A histidine, set in a helix just beyond a leucine and a glutamate, marks one edge of the site on this target, a SiaC family regulatory phosphoprotein domain-containing protein. The site is mostly helical, with a few loop residues, and the binder is a 65-residue minibinder that presents two helices to it. All structures and binding effects here are computed by a model, not measured.

Target: MEDLHIEPTKNTPLIEFFASGKLVMAGSAHAENSKEFFDPIIEWIVELEADEVDFDLIIEYINTSSAKKLLELLHKLGSNEKINKLRVKWFYEEWDEDGLETGQALGYSLPKIKFEFVKYEKKK

Starting binder: SEERKERAEQQYEFLSKFFDKMFERRLKEIRKVKDPEERERLEKELEREQEEVYEYLREMKEEEQ

The predicted pose of the binder on its target:
């Protein structure tokens, strides 16, 4: 399978998924049609054959339809039986209670995934 | 098992509460929209999104049981 790369826009995050299992999603998820954006990415996840997966999630803003799609994506990733070691690093800005709460909700509901929460500070 | 059923129910309740908060915030913003036709369109879109989310959450709960 080939690597998946999608350039970020104002409303959609960077997708940089390597077939080796190194995954990055970064930016804002506020697409008008979240199904159109996310479904091809979810299909890629279903086909992934990496033994170990390390997924960095840096979400600055997320709307409801995209949050549902991210949940679907992570649920499929956790259900992928070809993956023996699966870790998600959820990055959140200090004092961003909504960002941390989102990661905690996803992590609690997906116990097959090891969630690590990484606090960061914006530089001026 | 009974443990799996209880865990699935707790996960469902936790996710439902999370999405309830997101939908409440969205609805408050929609209610500030001055154009009545645009406000109604957005409310119907929100209702459709709610149905899709809670149906998915129910499906997840059933899979974990």
């Amino acid at each position: 399978m080939e690597d998946l790369h999608i350039e970020p826009t104002k409303n959609t995050p960077l997708i940089e998924f390597f077939a080796s299992g190194k995954l990055v999603m970064a930016g804002s998820a506020h697409a008008e049609n979240s199904k159109e954006f996310f479904d091809p990415i979810i299909e890629w996840i279903v086909e992934l054959e990496a033994d170990e997966v390390d997924f960095d999630l840096i979400i600055e803003y997320i709307n409801t339809s995209s949050a549902k799609k991210l949940l679907e994506l992570l649920h499929k990733l956790g259900s992928n039986e070809k993956i023996n070691k699966l870790r998600v690093k959820w990055f959140y800005e200090e004092w961003d209670e909504d960002g941390l709460e989102t990661g905690q909700a996803l992590g609690y509901s997906l116990p097959k995934i090891k969630f690590e929460f990484v606090k960061y500070e914006k530089k001026k | 098992s009974e443990e799996r059923k209880e865990r699935a129910e707790q996960q469902y309740e936790f996710l439902s509460k999370f999405f309830d908060k997101m939908f409440e915030r969205r609805l408050k913003e929609i209610r500030k929209v001055k154009d009545p036709e645009e406000r109604e369109r957005l409310e119907k879109e929100l209702e459709r999104e709610q149905e899709e989310v809670y149906e998915y959450l129910r499906e997840m709960k059933e899979e974990e049981q």

Every swap is in the binder. Each mutant is built on the reference, the best design so far, and is dropped unless it becomes the new reference.

## Mutant 1

As a variant of the starting design, E63V+E64Q is predicted to be a much weaker binder. Both glutamates, on the second helix, only graze target H75, and the model cannot place the mutant reliably. Such faint contacts leave the drop unexplained.

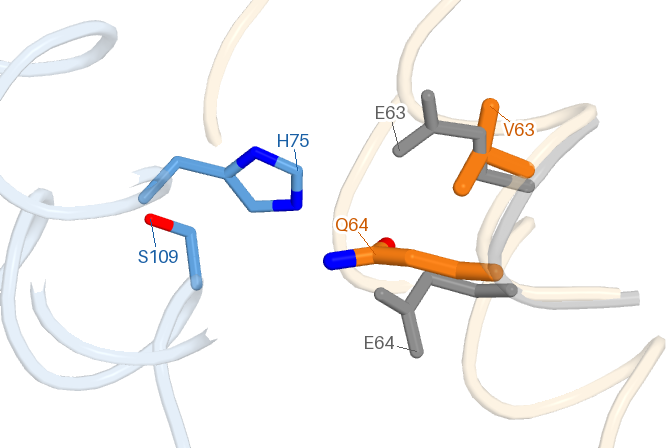
E63V+E64Q near target H75 and S109, with old side chains gray, new ones orange and target residues blue. Dashes in these pictures mark polar contacts in a single prediction; some don't hold up in repeat predictions, and the text doesn't count them.

## Mutant 2

The predicted affinity of L15Y+E49Q comes out about even with the reference. On the first helix, Y15 keeps the leucine's contacts with target L71 and S109, reaches Y108, and hydrogen-bonds to S109 and the A105 backbone. Q49 settles against target S65. Possibly offsetting this, binder F19 and F23 leave target T64, and binder Y56 loses its hydrogen bond to target H75.

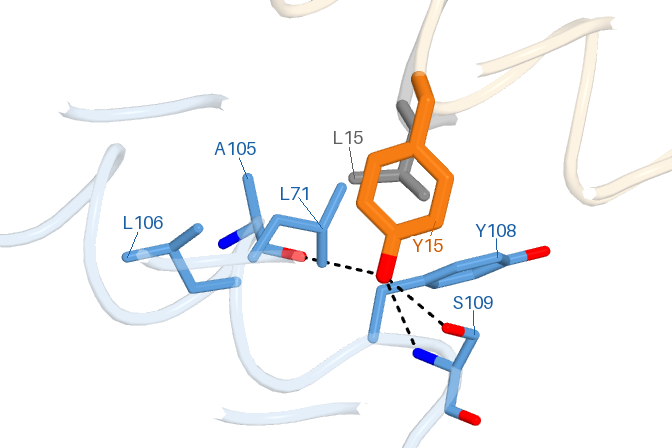
L15Y among target L71, A105, Y108 and S109.

## Mutant 3

With F18Y+R25H, modelled binding persists essentially unchanged. The ring at 18 still covers target T102 and A105, now touching E101 and hydrogen-bonding to T102. H25 gives up the arginine's faint contact with target D98. A hydroxyl seems tolerable at 18, where the threonine offers it a partner.

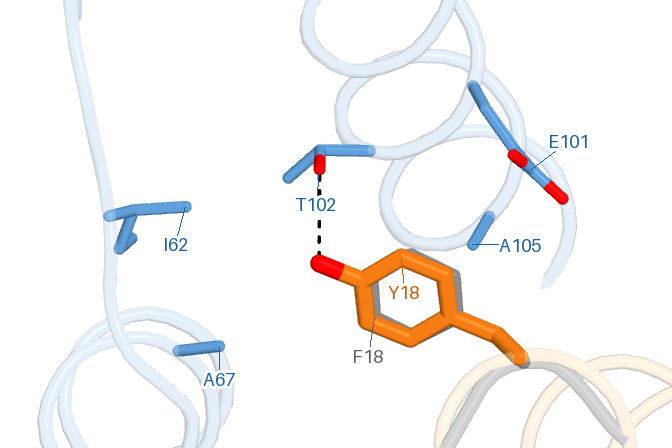
F18Y beside target E101, T102 and A105.

## Mutant 4

Where Y56Q+M60Q is made, predicted affinity falls steeply. Binder Y56 lies across target K68, L71 and E72 and hydrogen-bonds to H75, while binder M60 covers L71 and H75. No dependable complex emerges, perhaps because glutamines shield the target's leucine poorly.

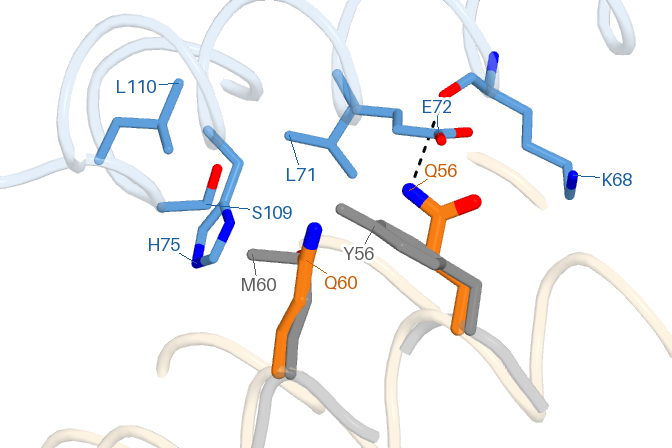
Y56Q+M60Q facing target K68, L71, E72 and H75.

## Mutant 5

F18Q+M22Q is expected to be a far weaker binder. In the reference, F18 rests on target T102 and A105, and M22 on target N63, T64 and A67. The mutant's placement is uncertain; these small target side chains plausibly prefer nonpolar cover to a pair of amides.

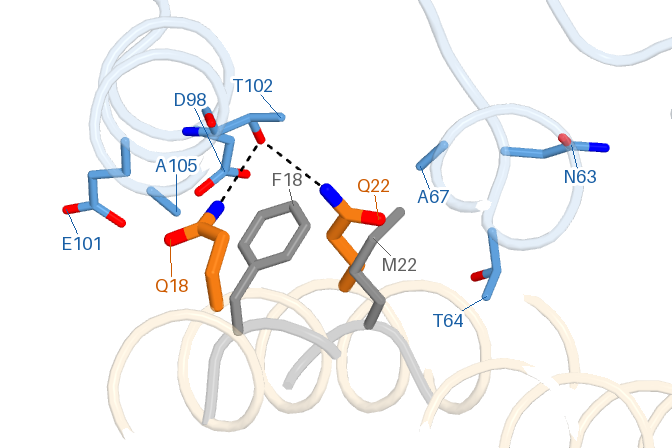
F18Q+M22Q near target T64, A67, T102 and A105.

## Mutant 6

The computed affinity of F18R+Y56R comes out far behind. R18 forms salt bridges with target D98 and E101 and hydrogen-bonds to T102. R56 pairs with target E72 but loses L71 and H75. Exposed charge pairs compete with water and apparently cannot replace the aromatic packing.

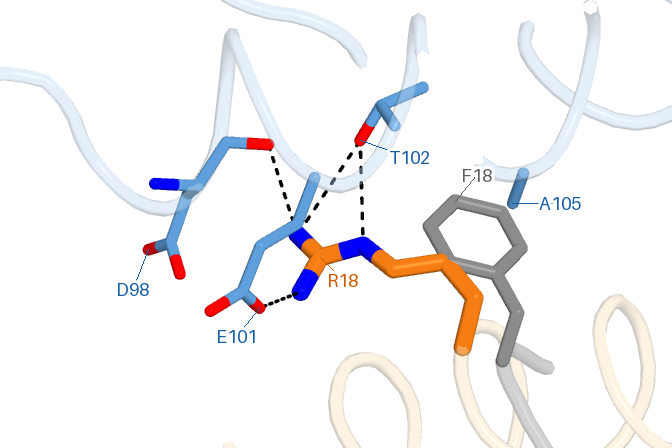
F18R with target D98, E101, T102 and A105.

## Mutant 7

For Q11H+L15Y+E52Y, predicted binding deteriorates sharply, and the complex is too uncertain to read. In the reference, Q11 touches target S109, L15 spans L71 and S109, and E52 brushes target K68. L15Y is tolerated in mutant 2, so suspicion falls on the other swaps or the combination.

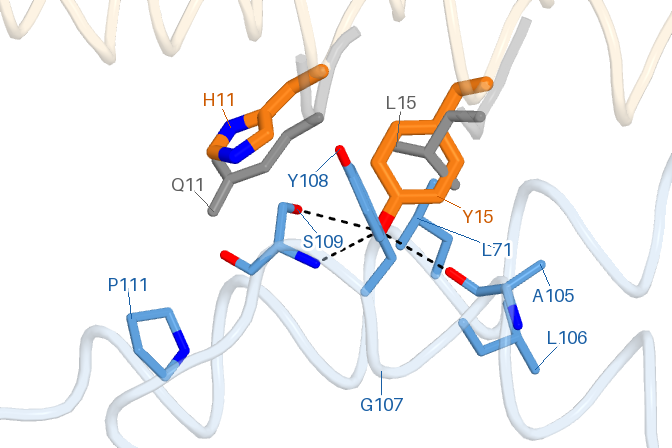
Q11H+L15Y near target L71, Y108, S109 and P111.

## Mutant 8

With L15F+V53R, modelled affinity drops a long way, leaving no trustworthy arrangement. The valine it replaces sits against target K68, so R53 may bring like charges together. F15 may also fit differently between target L71 and S109, though tyrosine finds room there.

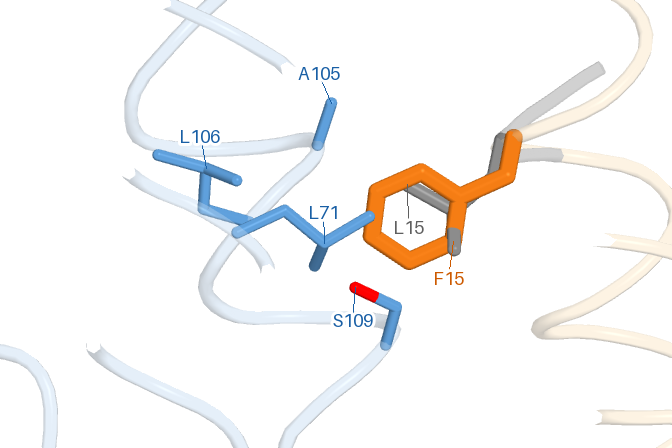
L15F, laid onto the earlier design's pose, with target L71, A105, L106 and S109.

## Mutant 9

Q11I+E29G is predicted to be a stronger binder and becomes the reference. I11 keeps target S109 and extends to P111, a natural partner for a nonpolar side chain. Position 29 has no lasting target contact before or after. Binder E64 also gains a hydrogen bond to target H75 and a salt bridge with K112, so credit cannot go to I11 alone.

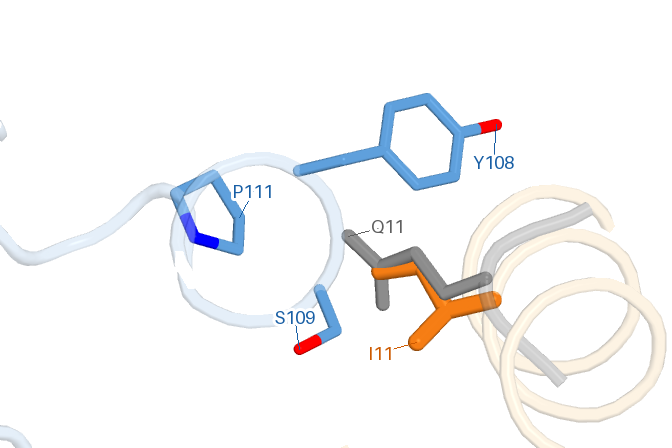
Q11I beside target Y108, S109 and P111.

## Mutant 10

The predicted affinity of I11L+F14W comes out well behind the new reference, with no reliable docking. The replaced I11 meets target S109 and P111, and F14 lies on A105 and Y108. Different branching and a larger ring, one turn apart, may fit poorly together.

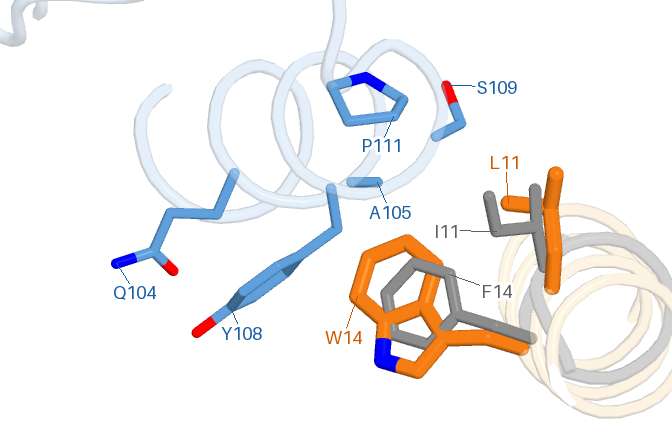
I11L+F14W near target A105, Y108, S109 and P111.

## Mutant 11

For I11M+F23I+E63D, computed binding deteriorates greatly. M11 holds target S109 but loses P111, I23 only skims the T64 that phenylalanine covered, and D63 loses a faint touch on target H75. Binder L15 also leaves target L71. Looser packing at several points may add up.

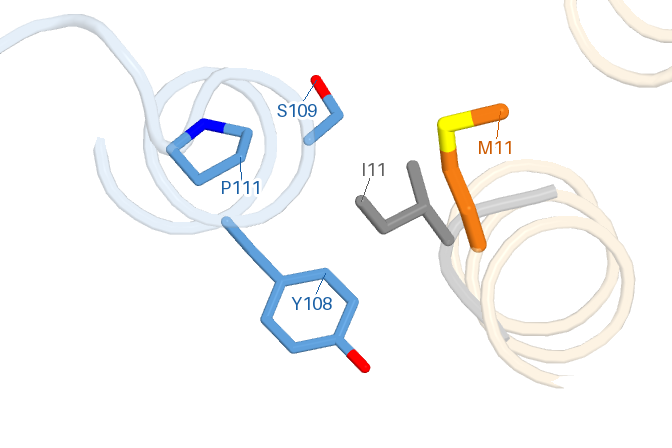
I11M with target Y108, S109 and P111.

## Mutant 12

Where S16A+R26Q is made, predicted affinity climbs, and this becomes the reference. The arginine hardly reaches target T64, whereas Q26 hydrogen-bonds to it, including its backbone. A16 makes no stable target contact, nor does the serine, but alanine may steady the helix. Binder R25 gains a salt bridge with target D98, while binder I11 loses target P111, so that proline contact looks dispensable.

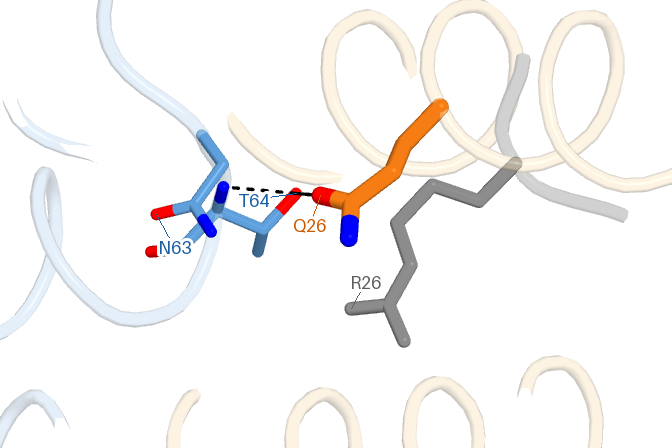
R26Q next to target N63 and T64.

## Mutant 13

I11Y+V53T+Y56Q is modelled as a much weaker binder, without a convincing complex. It puts a bulky ring where isoleucine meets target S109, adds a hydroxyl beside target K68, and removes the ring over target L71. Any of these could contribute.

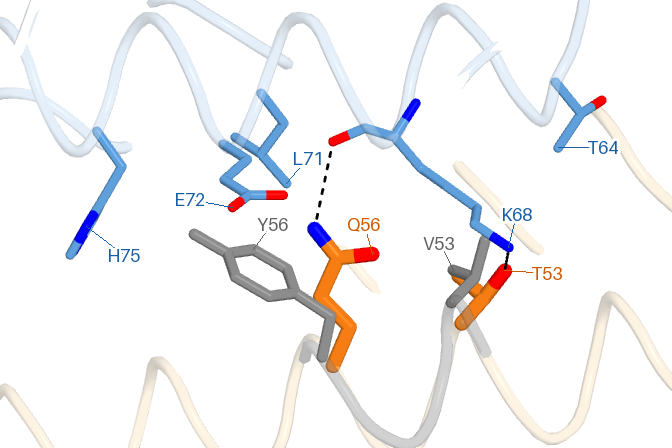
V53T+Y56Q facing target K68, L71, E72 and H75.

## Mutant 14

The expected affinity of R25D+Y56F+L57N comes out far behind. D25 loses the salt bridge to target D98 and offers that acid a like charge. F56 retains target K68, L71 and E72 but cannot hydrogen-bond to H75. N57, like the leucine, only grazes target L71. The binder's K21 also loses its salt bridge with target E101.

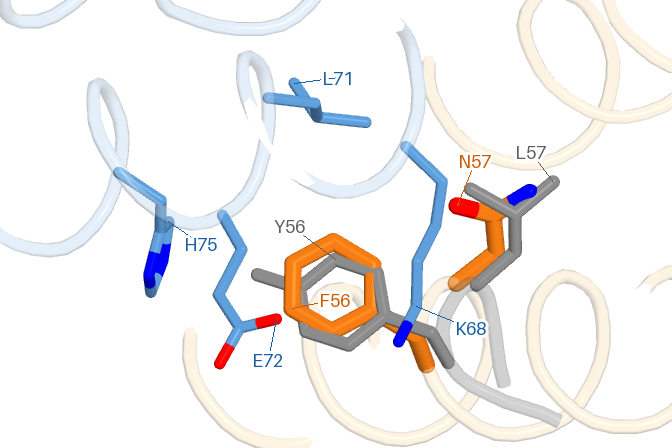
Y56F+L57N with target K68, L71, E72 and H75.

## Mutant 15

With F19S+Y56F, predicted binding deteriorates severely, and the binder has no assured position. F19 covers target A67, K68 and L71, a span serine is too small to fill. That seems a likelier cause than the missing hydroxyl at 56, though the two are not separated.

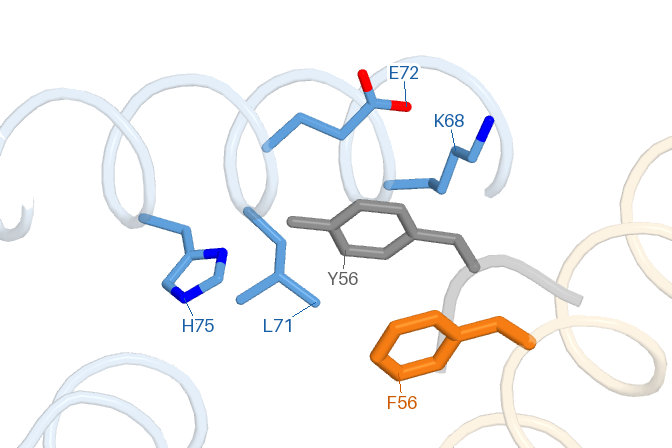
Y56F, laid onto the earlier design's pose, with target K68, L71, E72 and H75.

## Mutant 16

Where F18V+Y56N is made, computed affinity falls far, and the model settles on no credible complex. Both helices lose a ring, one from target E101, T102 and A105, the other from K68, L71 and E72. The replacements may be too short to reach.

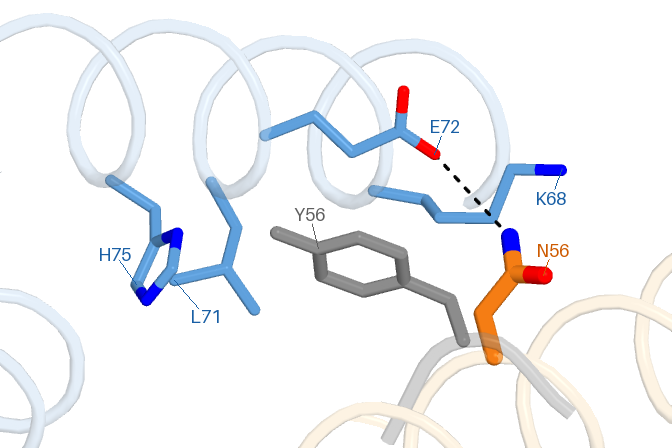
Y56N near target K68, L71, E72 and H75.

## Mutant 17

M22L+L27D+Y56F is predicted to be a far weaker binder. L22 keeps target I62 but loses N63 and A67, and F56 no longer holds the target at all. Position 27 stays out of contact, though aspartate could unsettle the helix. Binder R25 and Q26 lose bonds to target D98 and T64, suggesting a wider shift.

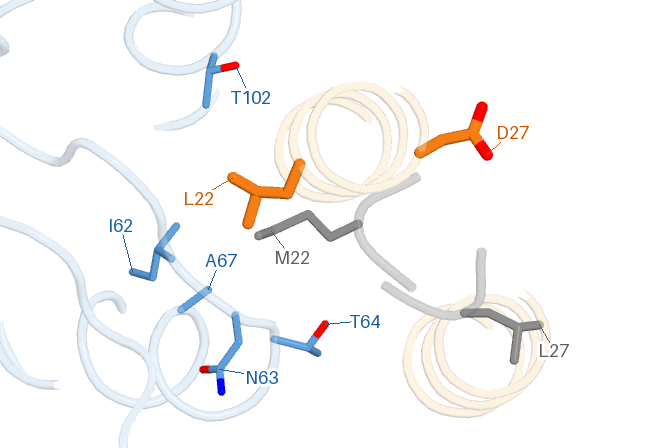
M22L+L27D near target I62, N63, T64 and A67.

## Mutant 18

The predicted affinity of F14V+F18L+M22L comes out ahead, making it the reference. V14 keeps target A105 and Y108, L18 keeps T102 and A105 but not E101, and L22 only skims I62, T64, A67 and T102. Binder L15 regains target L71, and binder R25 reaches target Y61 and the I62 backbone. Smaller nonpolar side chains may let the helix seat better. Binder Y56 loses its hydrogen bond to target H75, which therefore appears optional.

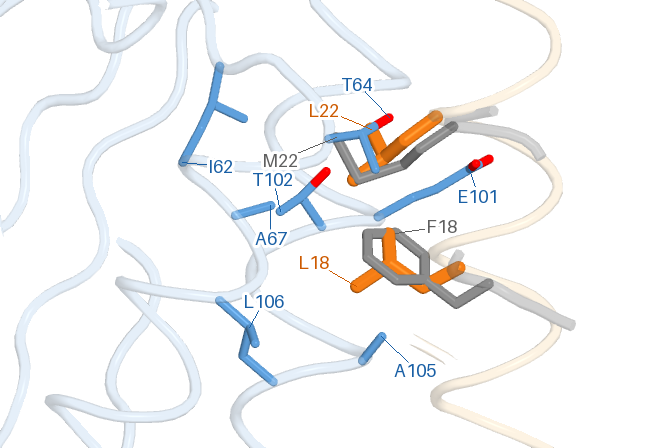
F18L+M22L among target I62, A67, T102 and A105.

## Mutant 19

For V14W+K21R+M60F, modelled binding deteriorates. W14 touches the same target A105 and Y108 as valine. R21 keeps the salt bridge to target E101 and adds bonds to D98 and T102. F60 trades target L71 for H75 and L110. Uncovering L71 may outweigh the polar gains, but no swap is isolated.

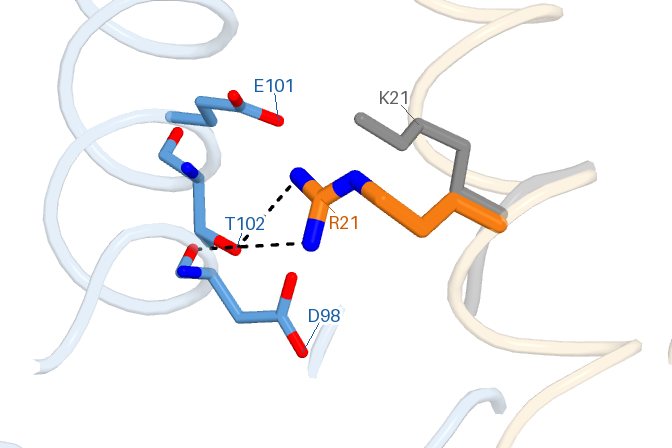
K21R with target D98, E101 and T102.

## The resulting design

Mutant 18 is the best overall, carrying Q11I+F14V+S16A+F18L+M22L+R26Q+E29G. It is predicted to bind far better than the start, with a confidently modelled interface.

Final binder: SEERKERAEQIYEVLAKLFDKLFERQLKGIRKVKDPEERERLEKELEREQEEVYEYLREMKEEEQ

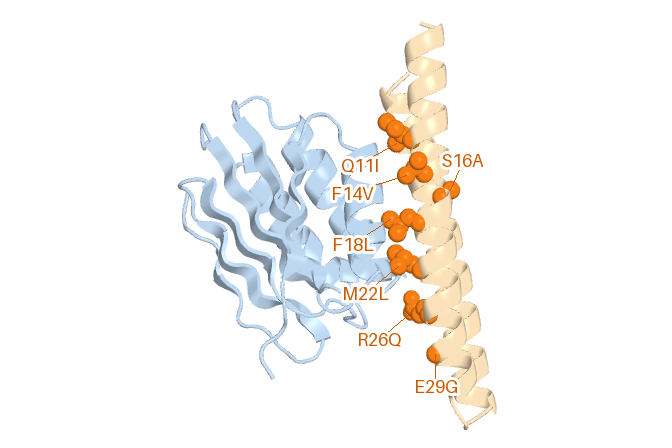
The whole final complex, with the target pale blue, the binder pale orange and side chains that differ from the start as orange spheres.

## What the target wants

The predictions favor nonpolar cover over target L71 and its neighbors, supplied by binder L15, F19, V53, Y56 and M60. Every mutant replacing Y56 fares far worse, although each carries other swaps too. Along target T102, A105, Y108 and S109, they favor compact aliphatic side chains: binder I11, V14 and L18, with L22 nearby.

Polar contacts sit around this core, with binder K21 and R25 pairing with target E101 and D98, and binder Q26 hydrogen-bonding to target T64. The predictions argue against trading core packing for amides or charges, shrinking F19 to serine, or placing like charges opposite target K68 or D98. Extra hydrogen bonds and salt bridges do not by themselves raise predicted affinity.